Client: My target is the tetrapyrrole biosynthesis glutamyl-tRNA reductase dimerisation domain-containing protein from Candidatus Giovannonibacteria: MENNKNKLIEFLKIEKLPAKEREEILEKAEKRLNQVLINVIVENISDEDAIKIKKAMDGSDLRNIEEITAEITSKVPGLANKIEIAITEEMARFRTALNG

The starting design is a 94-residue minibinder: MSVKEKVRKILQDLLEEVKEIADSNPDNKFSDDEKKEVRKKARKALDKIAKLNLDELTPEERFAIVIVIVFVRSAANGGSIPKNIISILIIFLA

Predicted starting complex, target first:
């Protein structure tokens, strides 16, 4: 649904830009947030566990990737909250960079 | 419809179904039966996505899908969904 996309557009304050420019900015936001997600998880798990996730990701078995990731991330207290904070802070930094 | 668009729809439908279950309770907590229903819905969504040609997605996009599913299941166990993170992650599959 477009509601979630519109929320990010409103947060970044890019509502009045042409549609093509908005889509380019959203693509950049997506890449930044994917990197933040990976960084937060890697920073909060052991190197051994990070290797396990990376090896699972080399395969195409999504259920296996999910099972391994769920087991590893369940060991990190408050991980969802840490991810939410990091994503929010990164989007706030991106908003500042976009709007000066 | 592209693989990424199909994934977005599956995850959006999952989130809407789970939100409806949560909204039926005044405290946004799940009963034991509702927890089972949410876990079942999350597994069905994962199964639907697993049948798609995932080679059209980047490893980062596949990982984002996994994280959404993991957190929907985790919310079923812990009682509430971190709405901002799931909504943001669905945007990135968009």
């Amino acid at each position: 649904m477009e509601n979630n996309k519109n929320k990010l557009i409103e947060f970044l304050k890019i509502e009045k830009l042409p549609a093509k420019e908005r889509e380019e900015i959203l693509e950049k936001a997506e890449k930044r947030l994917n990197q933040v997600l990976i960084n937060v998880i890697v920073e909060n798990i052991s190197d051994e566990d990070a290797i396990k996730i990376k090896k699972a990701m080399d395969g195409s078995d999504l259920r296996n990737i999910e099972e391994i990731t769920a087991e590893i991330t369940s060991k990190v207290p408050g991980l969802a909250n840490k991810i939410e904070i990091a994503i929010t802070e990164e989007m706030a930094r991106f908003r500042t960079a976009l709007n000066g | 419809m592209s693989v990424k668009e199909k994934v977005r729809k599956i995850l959006q439908d999952l989130l809407e179904e789970v939100k409806e279950i949560a909204d039926s309770n005044p405290d946004n907590k799940f009963s034991d039966d509702e927890k089972k229903e949410v876990r079942k819905k999350a597994r069905k969504a994962l199964d639907k996505i697993a049948k798609l040609n995932l080679d059209e997605l980047t490893p980062e996009e596949r990982f984002a899908i996994v994280i959404v599913i993991v957190f929907v299941r985790s919310a079923a166990n812990g009682g509430s969904i971190p709405k901002n993170i799931i909504s943001i992650l669905i945007i990135f599959l968009a």

How does it sit?

Consultant: Everything I say about structures and binding comes from computation, not measurement. Binder helix 3 runs through the middle of the interface, with F63 among target L37, I38, I41, I53, M57 and T69. Helix 2 lies against target L62, R63 and E66, while helix 4 reaches target N4, L8, L33 and E84. This is our first template, meaning the best design so far, on which each new design is built and judged.

Client: Take A50L with G78E. Binder A50 grazes target L62, and binder G78 has no steady partner.

Consultant: The pair is expected to reduce affinity greatly. L50 meets target L62 and R63, and E78 hydrogen-bonds to the backbone of target G78 and L79. Binder L46 and I49 lose contacts, so leucine may disturb helix 2, though neither edit is isolated.

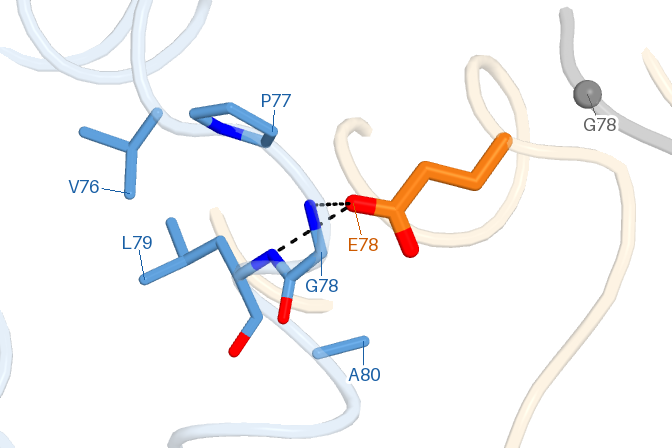
G78E near target G78, L79 and A80, with the old side chain gray, the new one orange and target residues blue. The close-ups each come from a single predicted structure, whose polar contacts are dashed; the text goes by what most predictions agree on, which may be fewer bonds.

Client: What about K4L, L46F and F63L? K4 forms a salt bridge with target E30, L46 touches target L62, R63 and E66, and F63 occupies that hydrophobic patch.

Consultant: These are expected to reduce affinity. L4 loses the bridge, F46 keeps the same partners, and L63 retains only target M57. Lost charge pairing or altered packing could be responsible.

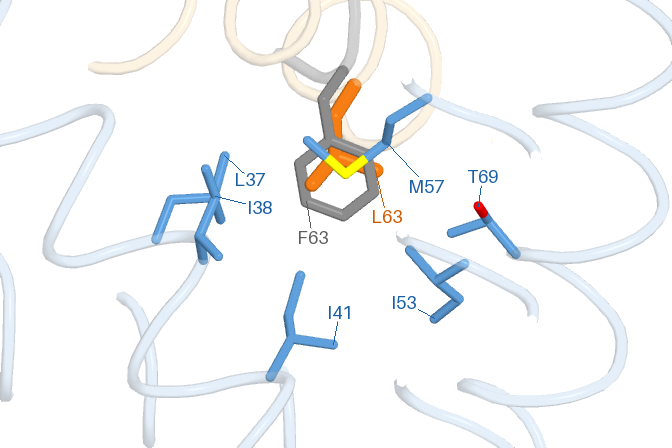
F63L among target L37, I38, I53 and M57.

Client: And I67E with F92H? I67 rests on target L37 and I41, and F92 on target A29, E30 and L33.

Consultant: Expect reduced affinity. E67 keeps only target L37, while H92 touches target N34 and hydrogen-bonds to the E30 backbone. That bond probably cannot repay the cost of putting polar groups against hydrophobic surface.

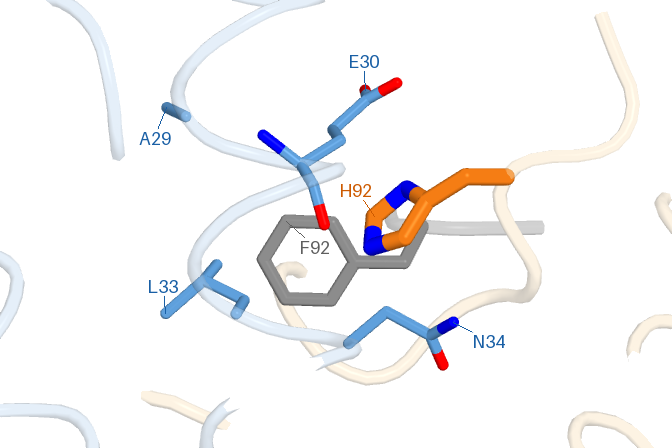
F92H beside target A29, E30, L33 and N34.

Client: How do Q12T and A50W fare? Q12 hydrogen-bonds to the backbone of target M1, and A50 just reaches target L62.

Consultant: A large reduction in affinity is expected. The binder cannot be placed reliably, so its new contacts are unknown. Tryptophan may fit poorly, but that is conjecture.

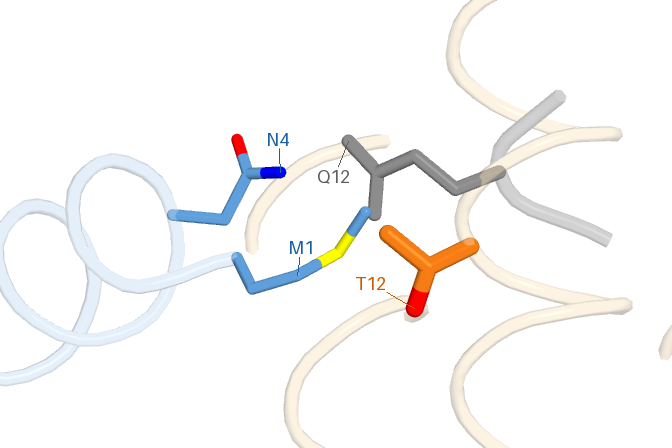
Q12T near target M1 and N4.

Client: Consider Q12L, F71Y and I85V. Q12 has that bond to target M1, F71 touches target A80 and I83, and I85 touches target I83 and E84.

Consultant: Affinity is expected to stay about the same, so the template stands. L12 lies against target M1, Y71 keeps its partners, and V85 retains target E84. The edits at 71 and 85 are conservative, which may explain the tolerance.

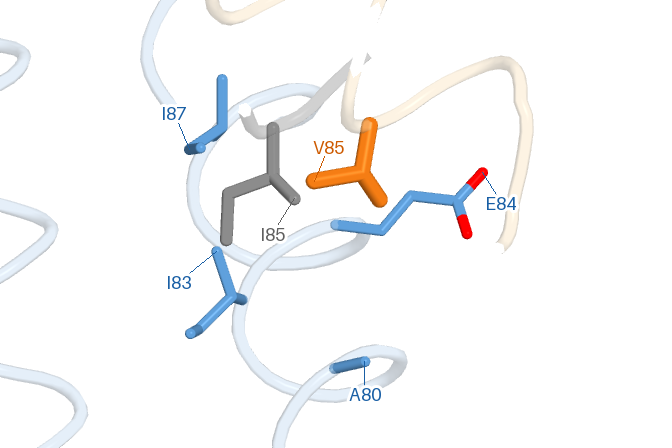
I85V beside target I83 and E84.

Client: What of I67L, F71W and N84K? I67 contacts target L37 and I41, F71 contacts target A80 and I83, and binder N84 hydrogen-bonds to target E84.

Consultant: This design is expected to reduce affinity. L67 and W71 keep their partners, but K84 only brushes target F11, E84 and T88. A nearby opposite charge does not guarantee a salt bridge, and the lost hydrogen bond or the changed shapes may be the cost.

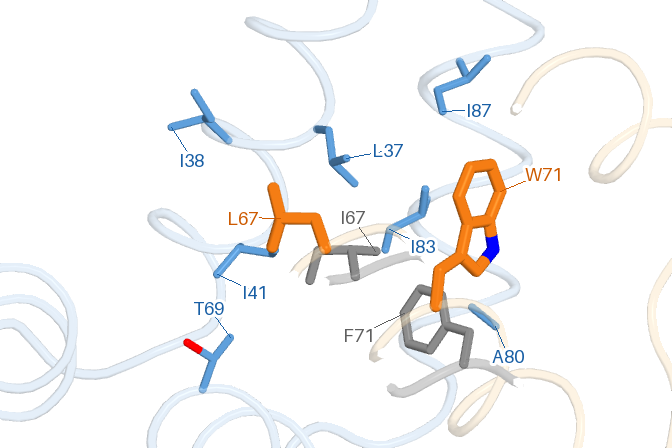
I67L and F71W with target L37, I41, A80 and I83.

Client: And I88R with F92L? I88 sits on target I87, and F92 spans target A29, E30 and L33.

Consultant: Together they are expected to reduce affinity. R88 merely skims target T88, and L92 reaches only target L33. Helix 4 appears to lose useful hydrophobic packing.

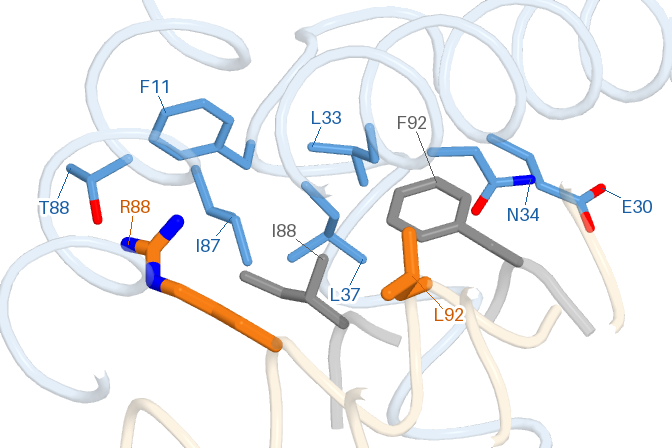
F92L and I88R with target E30, L33, I87 and T88.

Client: Suppose D47S, P59H and I91D. D47 forms a salt bridge with target R63, P59 grazes target M57, and I91 touches target N4, K5 and L8.

Consultant: Expected affinity is sharply reduced, and no dependable binding arrangement emerges. Removing a salt bridge and placing a charge by target L8 are plausible causes, with no contacts to confirm them.

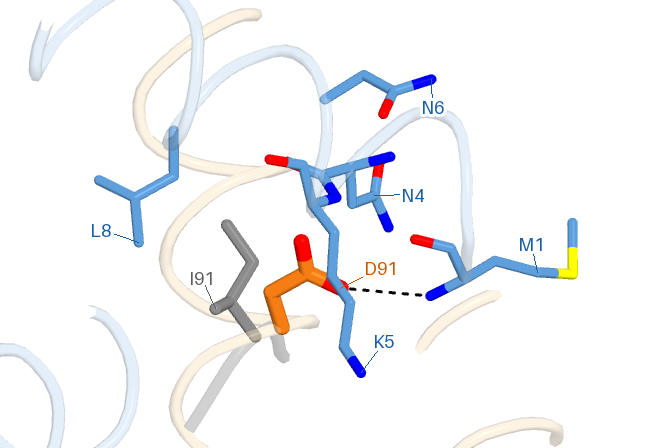
I91D near target N4, K5 and L8.

Client: How about L46H and F63I? L46 lies on target L62, R63 and E66, and F63 in the patch around target I38 and M57.

Consultant: They are expected to reduce affinity greatly, and the binder's placement is again uncertain. Histidine is more polar than leucine, and isoleucine branches close to the backbone, so either might spoil the fit.

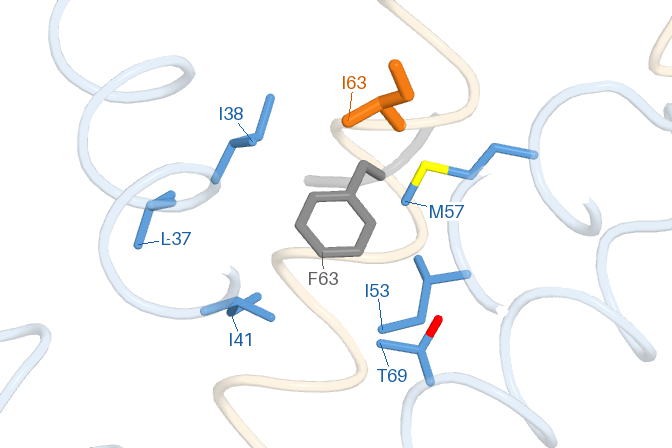
F63I among target L37, I38, I53 and M57.

Client: Take F63L, P82S and I85V. F63 is in that same patch, P82 lightly touches target A80 and E84, and I85 contacts target I83 and E84.

Consultant: This combination is expected to enhance affinity, and all three edits enter the template. L63 contacts target I38, I53 and M57, while V85 rests on target E84 and S82 grazes it. Binder E60 gains target I38, and binder A64 gains target N34. Perhaps a smaller side chain and a freer loop let the helices settle. F63L also appeared in a losing design, so the accompanying edits matter.

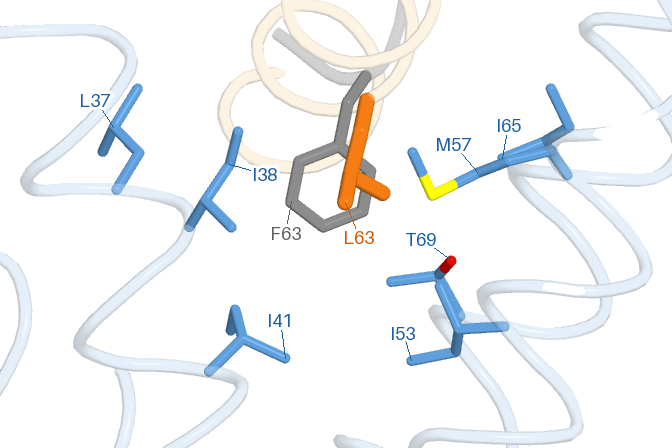
F63L with target I38, I53, M57 and I65.

Client: On that template, what do A50Y and V70I do? A50 now touches target R63, and V70 touches target A70.

Consultant: They are expected to leave affinity essentially unchanged, and neither is kept. Y50 adds target L62 and I70 adds target T69, but binder L46 loses contacts and binder D47 loses its salt bridge. Gains and losses may cancel.

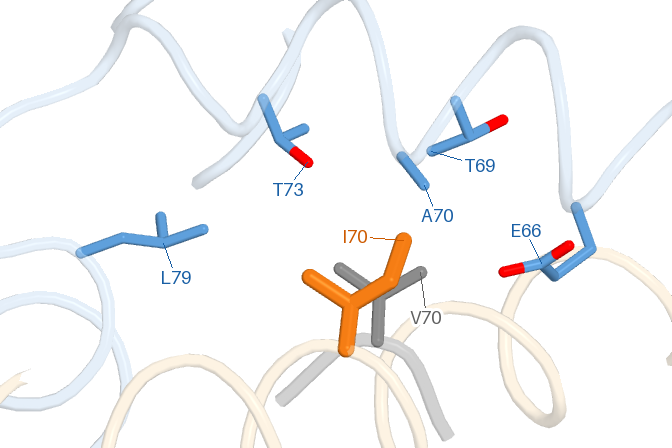
V70I beside target T69, A70 and T73.

Client: And E60Q, A64E and R73S? E60 touches target I38, A64 touches target N34, and R73 forms a salt bridge with target E66.

Consultant: Expect greatly reduced affinity. The binder shifts, Q60 makes only glancing contact, E64 sits near the negative target E30, and S73 meets target T69 and T73. Repulsion and the lost bridge probably hurt, even though binder R43 now pairs with target E66.

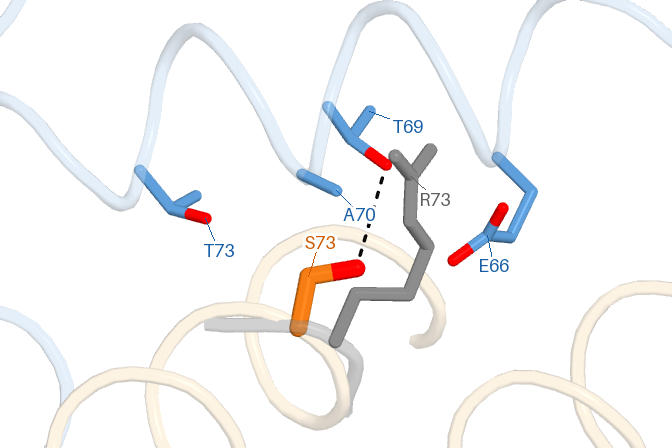
R73S near target E66, T69 and T73, with the old binder laid onto the new pose.

Client: What about A64I and I91F? A64 touches target N34, and I91 currently touches target K7 and L8.

Consultant: The pair is expected to enhance affinity, and both join the template. I64 covers target N34, L37 and I38, while F91 reaches target N4, K5, L8 and L26. Larger nonpolar side chains likely bury more hydrophobic surface, though I cannot divide the credit.

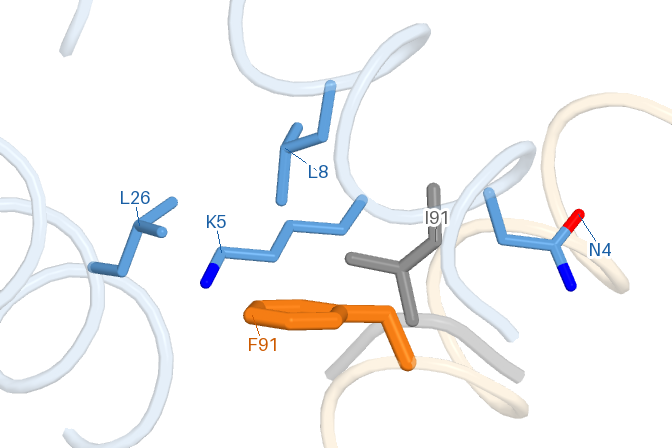
I91F with target N4, K5, L8 and L26, with the old binder laid onto the new pose.

Client: Consider V66A, S74H and V85Y. V66 contacts target L62, I65, E66 and T69, binder S74 hydrogen-bonds to the target A80 backbone, and V85 touches target E84.

Consultant: These edits are expected to reduce affinity. The binder moves, A66 keeps only target I65 and E66, H74 hydrogen-bonds to target T73 instead, and Y85 finds no steady partner. Thinner packing at 66 and 85 is a reasonable explanation.

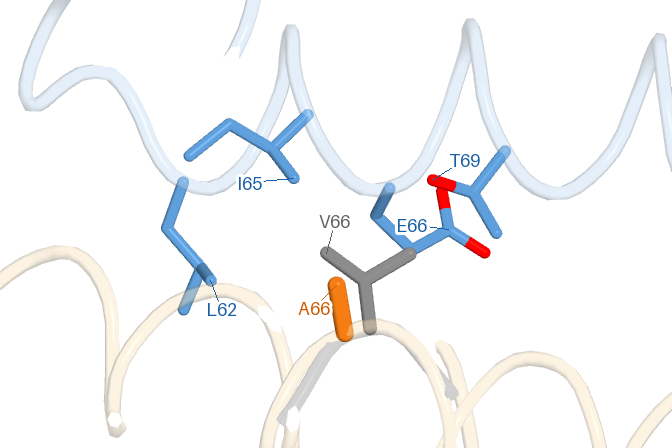
V66A among target L62, I65, E66 and T69.

Client: How do D47W, A75I and F91W fare? D47 pairs with target R63, A75 grazes target A80, and F91 contacts target N4, K5, L8 and L26.

Consultant: A steep reduction in affinity is expected. W47 lies against target R63 without a salt bridge, and I75 still hardly reaches target A80. W91 trades target K5 and L26 for K7 and F11, so its larger ring may fit less well, though the cause is not isolated.

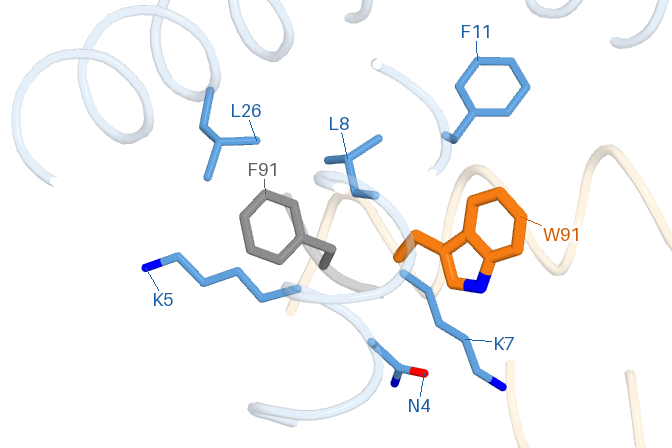
F91W near target K7, L8, F11 and L26.

Client: And A50S, I64Q and S82P? A50 touches target R63, I64 covers target N34, L37 and I38, and the S82 backbone now hydrogen-bonds to target E84.

Consultant: This design is expected to reduce affinity greatly. S50 only skims target L62 and R63, and Q64 only skims target N34. P82 touches target E84, but proline has no backbone NH to donate. Losing that bond and the hydrophobic cover at 64 may both count.

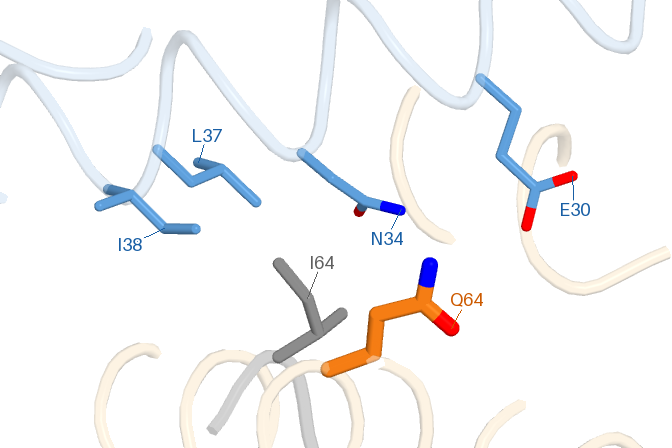
I64Q beside target N34, L37 and I38.

Client: Suppose L46Y, L63V and L89Y. L46 touches target L62 and E66, L63 touches target M57, and L89 touches target L33.

Consultant: Expected affinity is much reduced. Y46 keeps its partners, V63 contacts target I38 and M57, and Y89 moves to target L37 and I87. The contacts do not explain so large a drop.

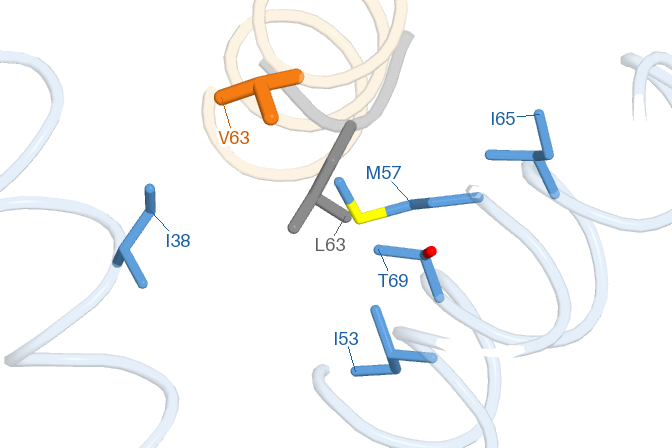
L63V among target I38, I53 and M57.

Client: What of A50L with V70Q? A50 rests on target R63, and V70 on target A70.

Consultant: They are expected to reduce affinity. Q70 adds a hydrogen bond to target T73, and L50 contacts target L62 and R63. However, binder L46 and I49 lose target L62, and the binder D47 salt bridge breaks. As before, leucine at 50 may displace its neighbours.

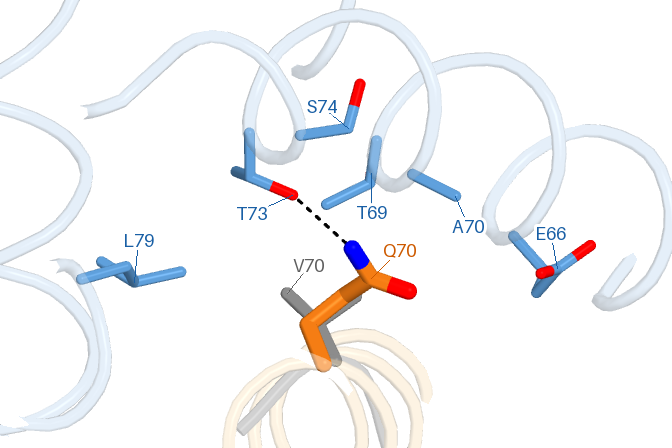
V70Q near target A70, T73 and S74.

Client: And V70Q, S74L and G78E? V70 touches target A70, binder S74 bonds to the target A80 backbone, and binder G78 has no steady partner.

Consultant: The three are expected to enhance affinity, and they enter the template. Q70 hydrogen-bonds to target T73 and S74, and L74 lies on target L79 and A80. E78 bonds to the backbone of target L79, A80 and N81, at the start of a helix, where free NH groups suit a carboxylate. V70Q and G78E each lost when paired with A50L, which casts suspicion on that leucine, although L74 may also help here.

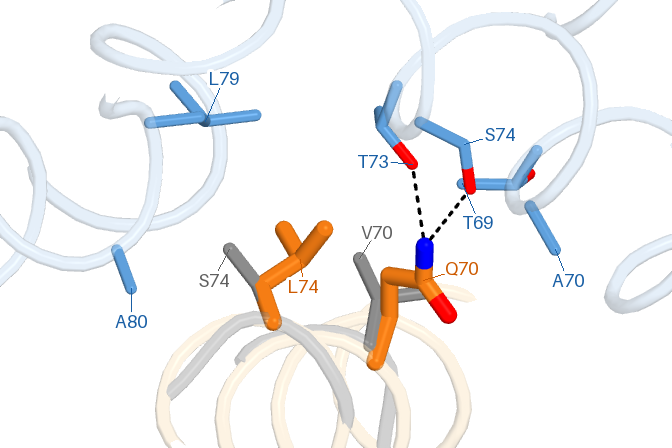
V70Q and S74L with target T73, S74, L79 and A80.

Client: Which design is best overall?

Consultant: That one, which is expected to enhance affinity greatly over the start and has a confidently predicted interface: MSVKEKVRKILQDLLEEVKEIADSNPDNKFSDDEKKEVRKKARKALDKIAKLNLDELTPEERLIIVIVIQFVRLAANEGSISKNVISILIFFLA

It carries F63L, A64I, V70Q, S74L, G78E, P82S, I85V and I91F.

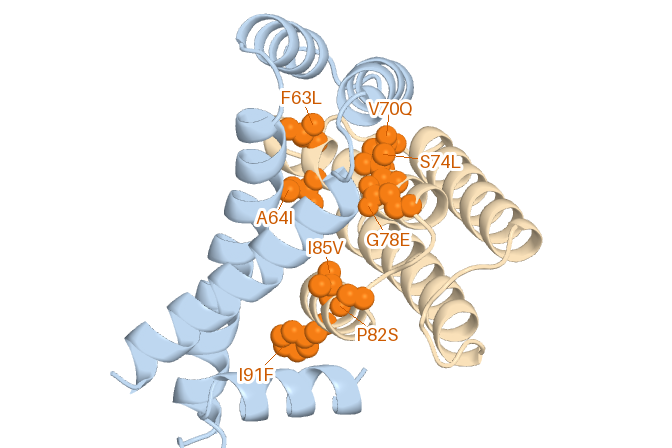
The whole final complex, with the target pale blue, the binder pale orange and side chains that differ from the start as orange spheres.

Client: So what does this target want from a binder?

Consultant: The predictions favor a hydrophobic core on helix 3: binder L63 against target I53 and M57, binder I64 and I67 against target L37 and I38, and binder V66 against target L62 and I65. On helix 4 they favor I88 against target I87, and phenylalanines at 91 and 92 over target L8, L26 and L33. Binder F71 and L74 cover the surface around target A80.

Around that core, they favor polar groups with definite partners: binder Q70 with target T73 and S74, binder E78 with the target backbone from L79 to N81, and the binder S82 backbone with target E84. Binder D47 and R73 retain salt bridges to target R63 and E66.

The edits came in groups, so advice on any single position is an inference. With that caution, the predictions argue against polar or charged residues at binder 64, 67, 88, 91 and 92, against shrinking 66, and against tryptophan at 91 or proline at 82. They also favor leaving alanine at binder 50, since no design that replaces it is expected to enhance affinity.